Substitutions in a nanobody directed at Immunity protein 8

The target is Immunity protein 8 from Flavobacteriales, possibly a single domain of it. The site is a largely helical surface, mixing hydrophobic and polar side chains and bordered by loops. All structures and effects described here come from computation, not experiment.

Target sequence: MSVEQTDKIDFISITPNQKVQLTISDHLEWDENGDHILILQKKLNAYLDFIESGQIPKNYSSAREKGIIISISIKFFPNEFALNFLKEAEKIISSAGYEFSWEYHP

Starting nanobody sequence: QVQLQESGGGLVQAGGSLRLSCAASGNRIALLDVGWYRQAPGKEREFVAAIIVLDKTKYADSVKGRFTISRDNAKNTVYLQMNSLKPEDTAVYYCASDGGDNWGQGTQVTVSS

Backbone model:
Amino acid sequence: MSVEQTDKIDFISITPNQKVQLTISDHLEWDENGDHILILQKKLNAYLDFIESGQIPKNYSSAREKGIIISISIKFFPNEFALNFLKEAEKIISSAGYEFSWEYHP
Amino acid sequence: QVQLQESGGGLVQAGGSLRLSCAASGNRIALLDVGWYRQAPGKEREFVAAIIVLDKTKYADSVKGRFTISRDNAKNTVYLQMNSLKPEDTAVYYCASDGGDNWGQGTQVTVSS
Repeated sequence: MSVEQTDKIDFISITPNQKVQLTISDHLEWDENGDHILILQKKLNAYLDFIESGQIPKNYSSAREKGIIISISIKFFPNEFALNFLKEAEKIISSAGYEFSWEYHP
Repeated sequence: QVQLQESGGGLVQAGGSLRLSCAASGNRIALLDVGWYRQAPGKEREFVAAIIVLDKTKYADSVKGRFTISRDNAKNTVYLQMNSLKPEDTAVYYCASDGGDNWGQGTQVTVSS
């Protein structure tokens, strides 16, 4: 699953620190019109809705209590607009009580 | 699902100004494309203005030059500044996300002559 499937969770795991990690797999090139940012906008809202509607499977319940991480594995390094978007997304996700990160993986 | 709430409507004389606000639950305004729509009695709901990804803005011809849409992510709010109001602007104004996925309950704007 990947970022283009905006209504789905791409990957869920437990970290070494026993937290739930929900990972977005982002393989898209960055455009100048914001089409990729719009897709990621929708994907992040779907992830937040998934967490807040209690859809995290029961077998993760102990890890959920310890913390939730939303992460993005990004194939193409973000442009300036995307970096600004990621900064705003971090503020929103942090204000909801979750952790946020992204990593560049070419 | 995100919840939207409008505020700032009221009664104003022609030529006056009002500023409408739209706030999103979960402080999510920065993750949304937001549009304003309006509906006068007996008429269909019509597009007014939108602010979308990269803060690009769009306006209906009938409001262009008089209305300004803006976003303040720190305040979790999208604003519609309405200047030079006309009786024809009288309507219930709705904010909506992502082209109509979510709607607020609306705020009444009444412009008297």

Residues are numbered sequentially along each chain, not by an antibody scheme. In CDR1 of the starting binder, R28 forms salt bridges with target D49 and E52, hydrogen-bonds to N45 and rests against L48. Binder L31 packs against target N45, F85 and I92 while its backbone hydrogen-bonds to Q41 and N45, and binder D33 also bonds to Q41. In CDR2, V53 lies against target G34 and I37, L54 lies against G34 and F81, and K56 hydrogen-bonds to the backbone of N33. Each round modifies the incumbent, the best design so far, and is compared with it.

In round 1, the variant with D to M at position 33 loses much of its predicted affinity. Methionine cannot reproduce the aspartate's hydrogen bond to target Q41, which may be why no reliable binding pose emerges.

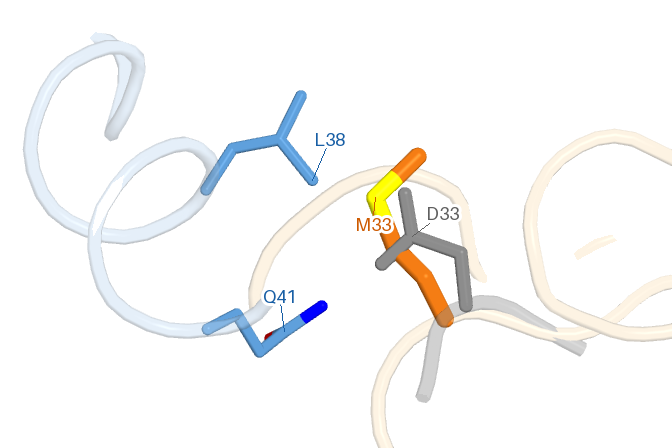
D to M at binder position 33 beside target L38 and Q41, with the old side chain gray, the new one orange and target residues blue. These views use one predicted model apiece and draw its polar contacts as dashes; the text counts only contacts that most of the models share.

In round 2, L to W at position 54 is predicted to make a far poorer binder. The complex can no longer be modelled with confidence. The broad indole may fit badly where leucine meets target G34 and F81.

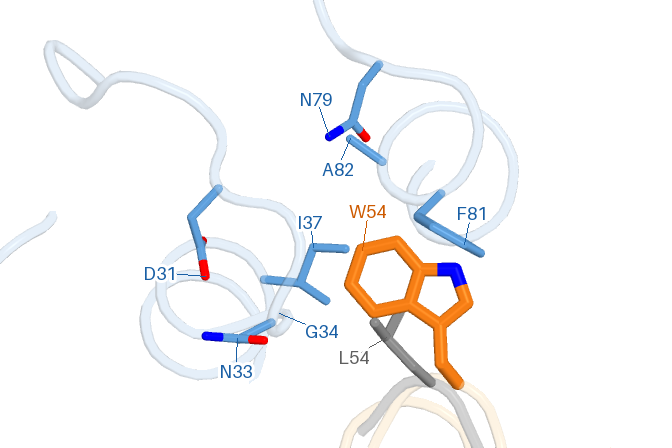
L to W at position 54, near target G34, I37 and F81.

Round 3 combines R to H at position 28, L to W at position 31 and V to N at position 53, and predicted binding is much weaker, with no dependable pose. Histidine lacks arginine's reach and steady charge, tryptophan enlarges a packed side chain, and asparagine makes a hydrophobic contact polar. Their effects cannot be separated here.

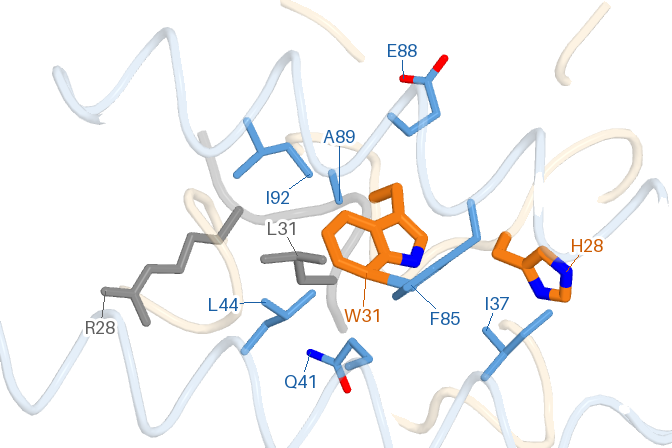
L to W at position 31 and R to H at position 28, with target Q41, F85 and I92.

Given A to G at position 30, K to I at position 56 and N to Y at position 102, the round 4 variant is expected to fall far short of the incumbent. Y102 in CDR3 gains a hydrogen bond to target D49, and binder N73 gains one to E88. However, I56 gives up the bond to target N33, binder V53 and L54 both leave G34, and G30 merely grazes I92. The new bonds apparently fail to offset the looser hold of CDR2.

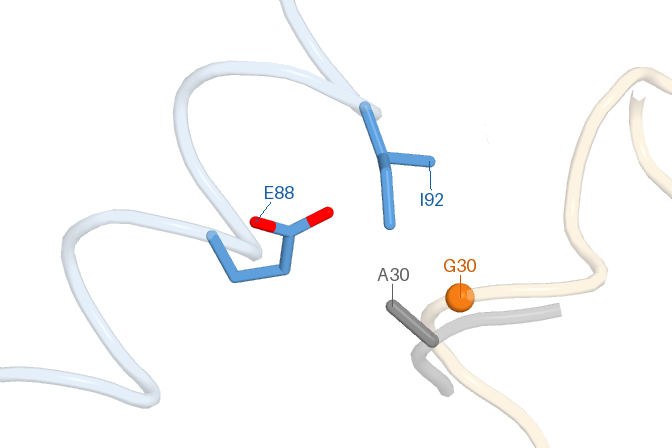
A to G at position 30, near target E88 and I92.

Tested alone in round 5, V to N at position 53 comes out behind the incumbent in the prediction. Asparagine hydrogen-bonds to the backbone of target N33 but surrenders valine's packing against G34 and I37, and binder L54 also loses G34. Nonpolar contact seems the more valuable here.

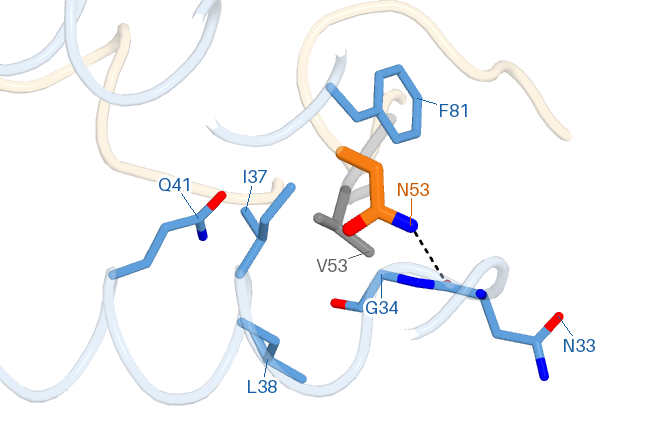
V to N at position 53, with target N33, G34 and I37.

In round 6, the variant with A to F at position 30 seemingly binds more weakly in the model. Alanine only brushes the target, whereas phenylalanine packs against F85, E88 and I92. The added contact does not explain the decline.

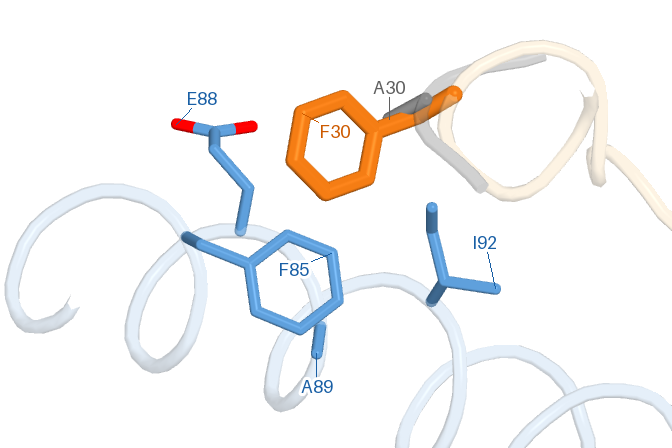
A to F at position 30, with target F85, E88 and I92.

In round 7, the variant with D to S at position 33, L to I at position 54 and D to E at position 98 suffers a large loss of predicted affinity. S33 still hydrogen-bonds to target Q41, and E98 in CDR3 reaches L38. Yet I54 retains only F81, binder V53 trades G34 for F85, and K56 loses its bond to target N33. As in round 4, withdrawal from this target loop may contribute.

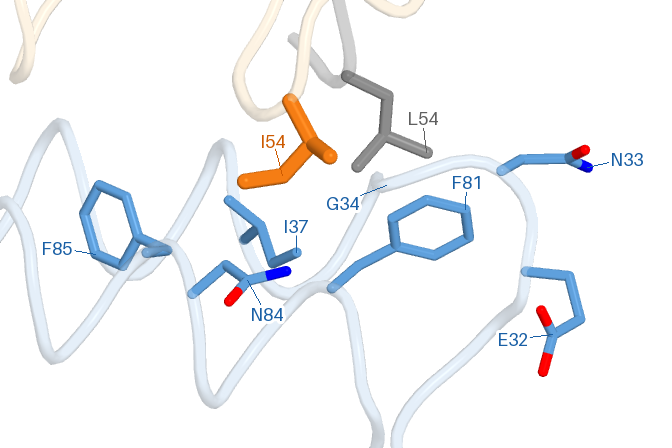
L to I at position 54, near target G34, I37 and F81.

In round 8, V to I at position 53 is predicted to leave a much poorer binder, with no convincing placement on the target. Isoleucine adds only a methylene group, so the space beside target G34 and I37 may be tight.

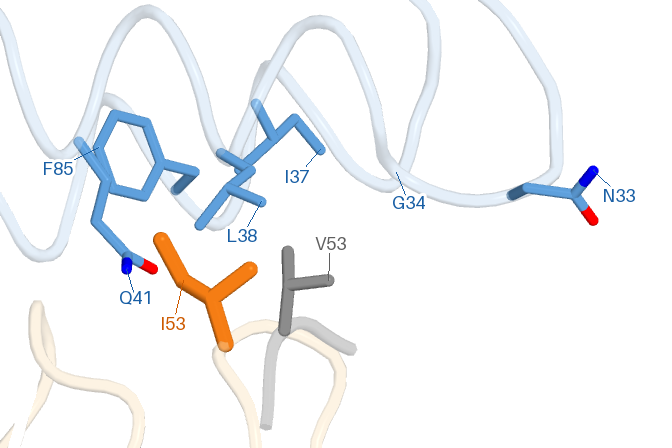
V to I at position 53, with target G34, I37 and L38.

Round 9 assesses R to L at position 28, L to P at position 31 and L to P at position 32, and modelled binding is far weaker, with the pose unresolved. Leucine cannot form salt bridges with target D49 and E52. Proline lacks a backbone hydrogen-bond donor, and consecutive prolines could also distort CDR1.

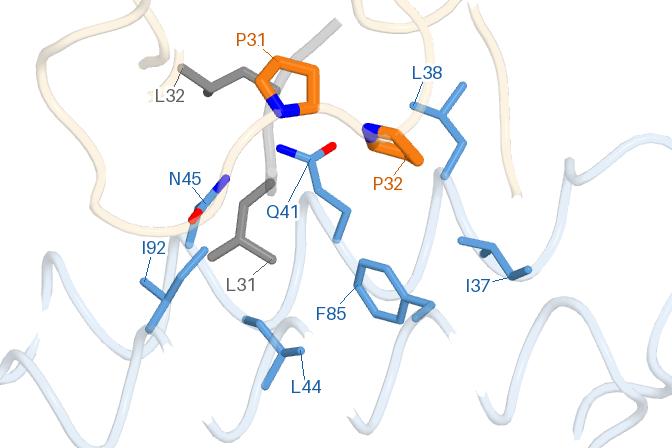
L to P at positions 31 and 32, near target Q41, N45 and F85.

Given N to L at position 27, the round 10 variant is expected to fall well below the incumbent. The binder shifts, and position 27 moves from the fringe of target I92 and S95 to that of E32 and N33. Binder R28 loses its contacts with N45, L48 and D49. Asparagine may therefore help set the loop's position despite making little contact itself.

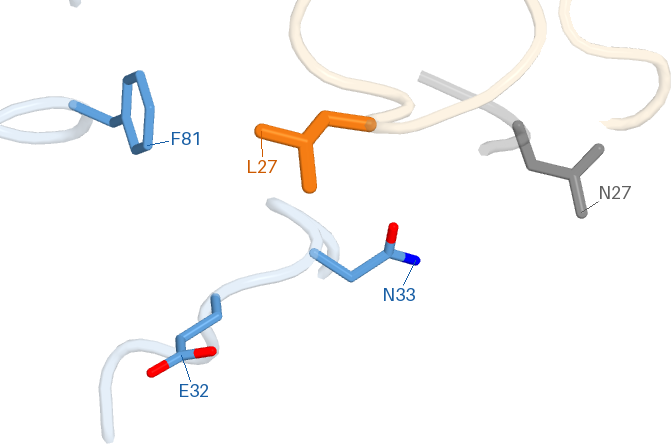
N to L at position 27, with target E32, N33 and F81.

In round 11, A to T at position 30 comes out far behind the incumbent in the calculation. No trustworthy pose is found, and alanine's faint contacts with target Q41, F85, E88 and I92 do not reveal why.

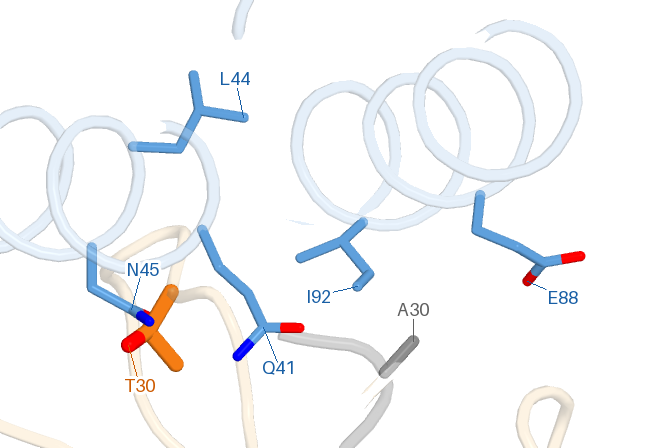
A to T at position 30, near target Q41, E88 and I92.

In round 12, the variant with L to R at position 31 appears to be a much weaker binder when modelled, and its placement is uncertain. A long, charged side chain probably suits the nonpolar patch at target F85 and I92 far less well than leucine.

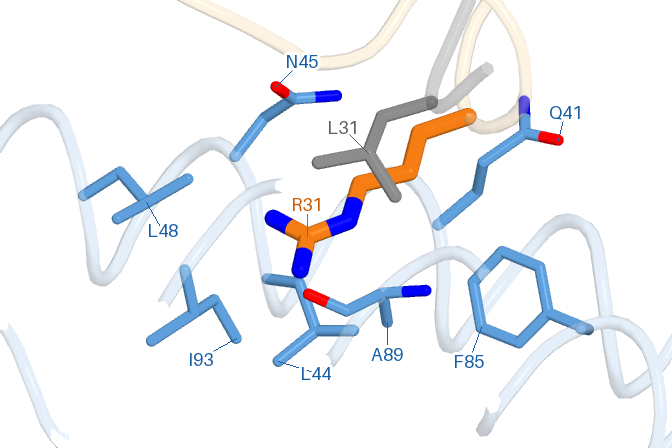
L to R at position 31, with target Q41, L44 and F85.

In round 13, the variant with A to V at position 30, L to N at position 32 and K to N at position 56 gains predicted affinity. Where leucine hardly reached the target, binder N32 packs against L38 and hydrogen-bonds to Q41 through both backbone and side chain. V30 only skims Q41, and N56 makes no lasting contact. Binder N27 gains target A96, and the backbone of Q1 bonds to D49, while R28 and L31 lose their hydrogen bonds to N45. The pairing of amides between binder N32 and target Q41 is a plausible source of the gain, but no variant isolates it. All three substitutions are carried forward in the new incumbent.

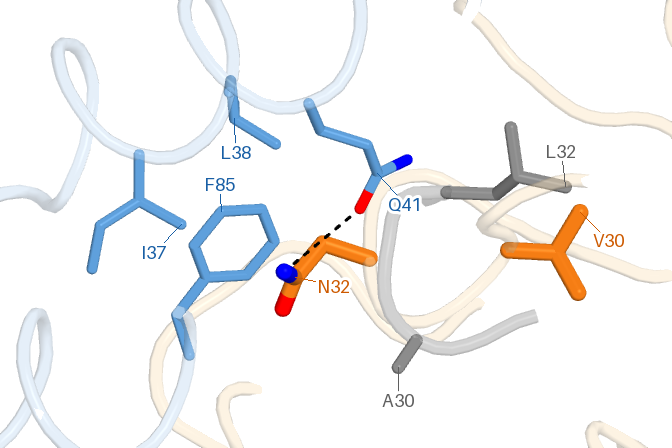
L to N at position 32 and A to V at position 30, with target L38, Q41 and F85.

In round 14, I to Y at position 29 is predicted to give a far poorer binder, lacking a credible pose. In the incumbent, I29 sits among target Q41, L44, L48, F85, A89, I92 and I93, with its backbone bonded to N45. This mostly hydrophobic pocket probably cannot house a large ring bearing a hydroxyl.

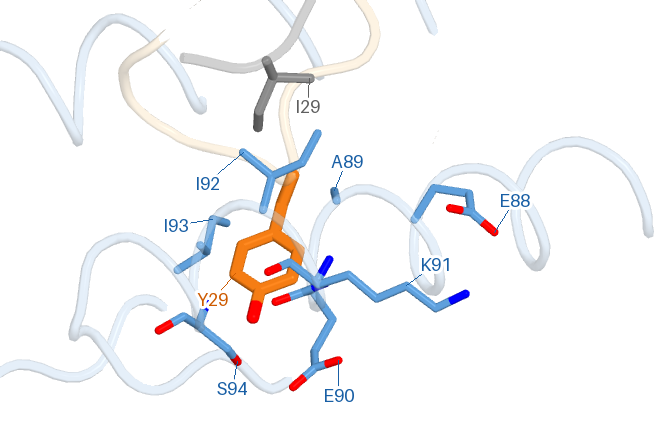
I to Y at position 29, near target A89, I92 and I93.

Round 15 examines N to L at position 27, I to F at position 29 and D to L at position 98, and computed binding is much weaker, again without a settled pose. Phenylalanine may crowd the pocket around I29, but leucine at position 27 was already unfavorable alone. The effect of replacing D98, which lies at the edge of target Q41 and N45, is unknown.

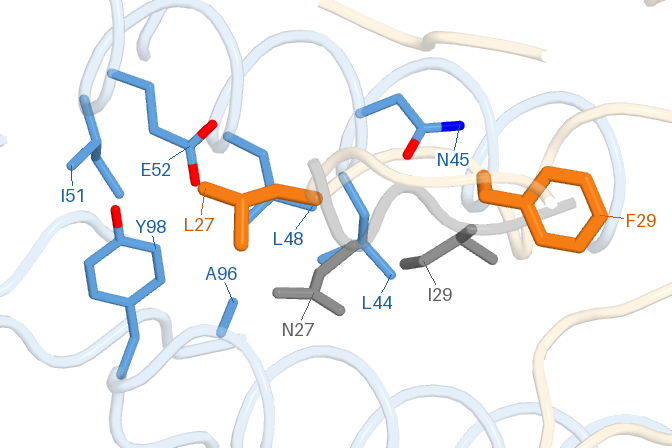
I to F at position 29 and N to L at position 27, with target L44, L48 and A96.

Given R to L at position 28, L to I at position 31 and D to K at position 33, the round 16 variant is expected to trail the incumbent by a wide margin. Its pose is unreliable. The substitutions remove the charge that pairs with target D49 and E52, reshape the side chain against F85, E88 and I92, and reverse a charge near L38. Any could contribute.

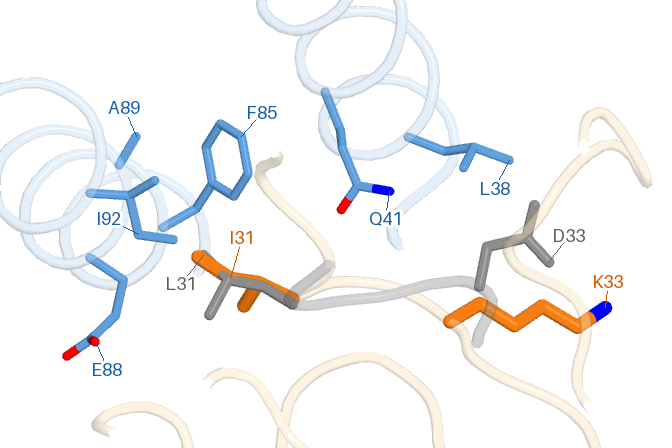
L to I at position 31 and D to K at position 33, with target L38, F85 and I92.

In round 17, I to K at position 29 is predicted to finish far behind the incumbent, with no well-defined complex. Burying a charge among target L44, F85 and I93 is likely to be costly.

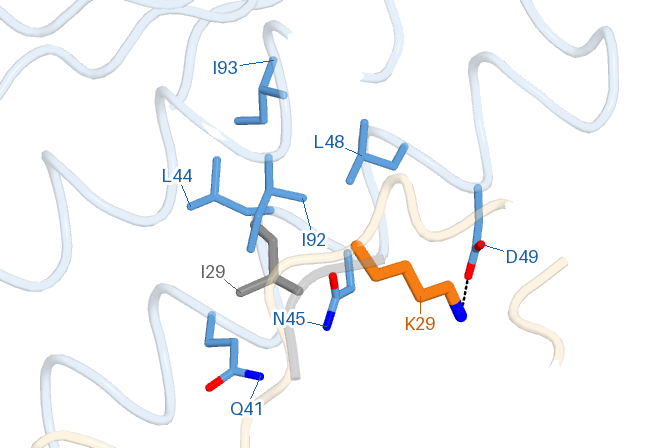
I to K at position 29, near target L44, L48 and I93.

In round 18, the variant with L to Y at position 54 binds more strongly in the model and becomes the incumbent. Tyrosine keeps leucine's contacts with target G34 and F81, extends over E32, N33 and I37, and hydrogen-bonds to N79 and the backbone of D31. Binder D98 gains target K42, while I29 loses L48. A ring tipped with a hydroxyl seems to match this partly polar surface. Tryptophan has a different shape and lacks that hydroxyl, although it was tried before the round 13 substitutions.

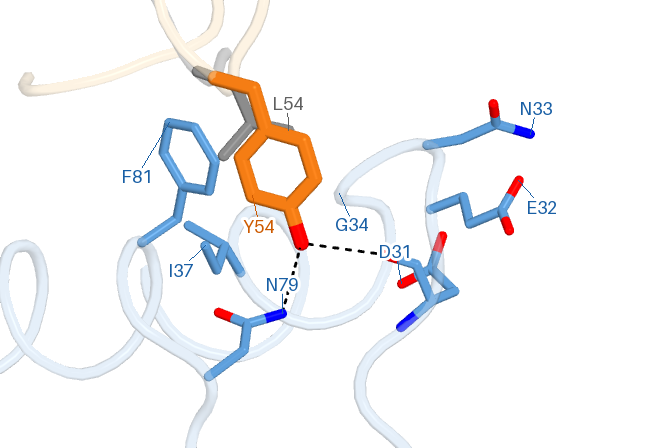
L to Y at position 54, with target D31, G34, N79 and F81.

This variant is the best design overall and is predicted to bind better than the start, with a confidently modelled interface. It carries V30, N32, Y54 and N56.

Final nanobody sequence: QVQLQESGGGLVQAGGSLRLSCAASGNRIVLNDVGWYRQAPGKEREFVAAIIVYDNTKYADSVKGRFTISRDNAKNTVYLQMNSLKPEDTAVYYCASDGGDNWGQGTQVTVSS

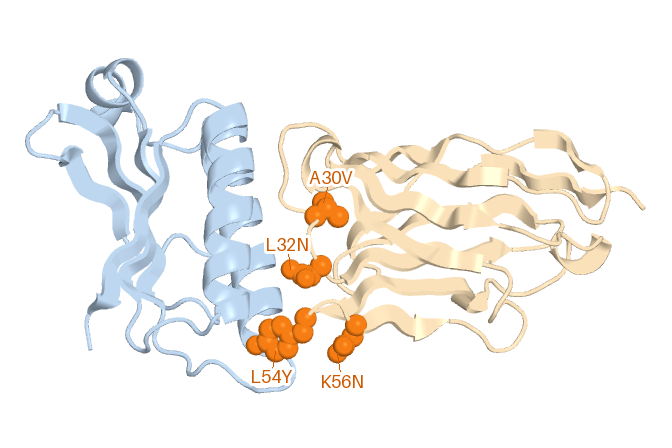
The final complex, with the target pale blue, the binder pale orange and side chains that differ from the start as orange spheres.

The predictions favor an interface carried by CDR1 and CDR2. Binder position 29 calls for an aliphatic side chain such as isoleucine in the pocket lined by target L44, F85, A89, I92 and I93, with leucine at position 31 covering F85 and I92. Arginine at position 28 complements target D49 and E52. Target Q41 is best served by hydrogen-bonding partners, supplied in the final design by binder N32, D98 and the backbone of L31, while binder D101 forms a salt bridge with target K42. In CDR2, a compact valine at position 53 and tyrosine at position 54 cover the surface around target G34 and I37.

The predictions disfavor charge at positions 29 and 31, aromatic rings at 29, leucine at 27, methionine at 33, isoleucine or asparagine at 53, and tryptophan at 54. Position 30 offers no simple rule, since threonine and phenylalanine each lower predicted binding and valine appears only alongside other substitutions. New contacts are not enough on their own, particularly when they displace the packing of CDR2 against target G34.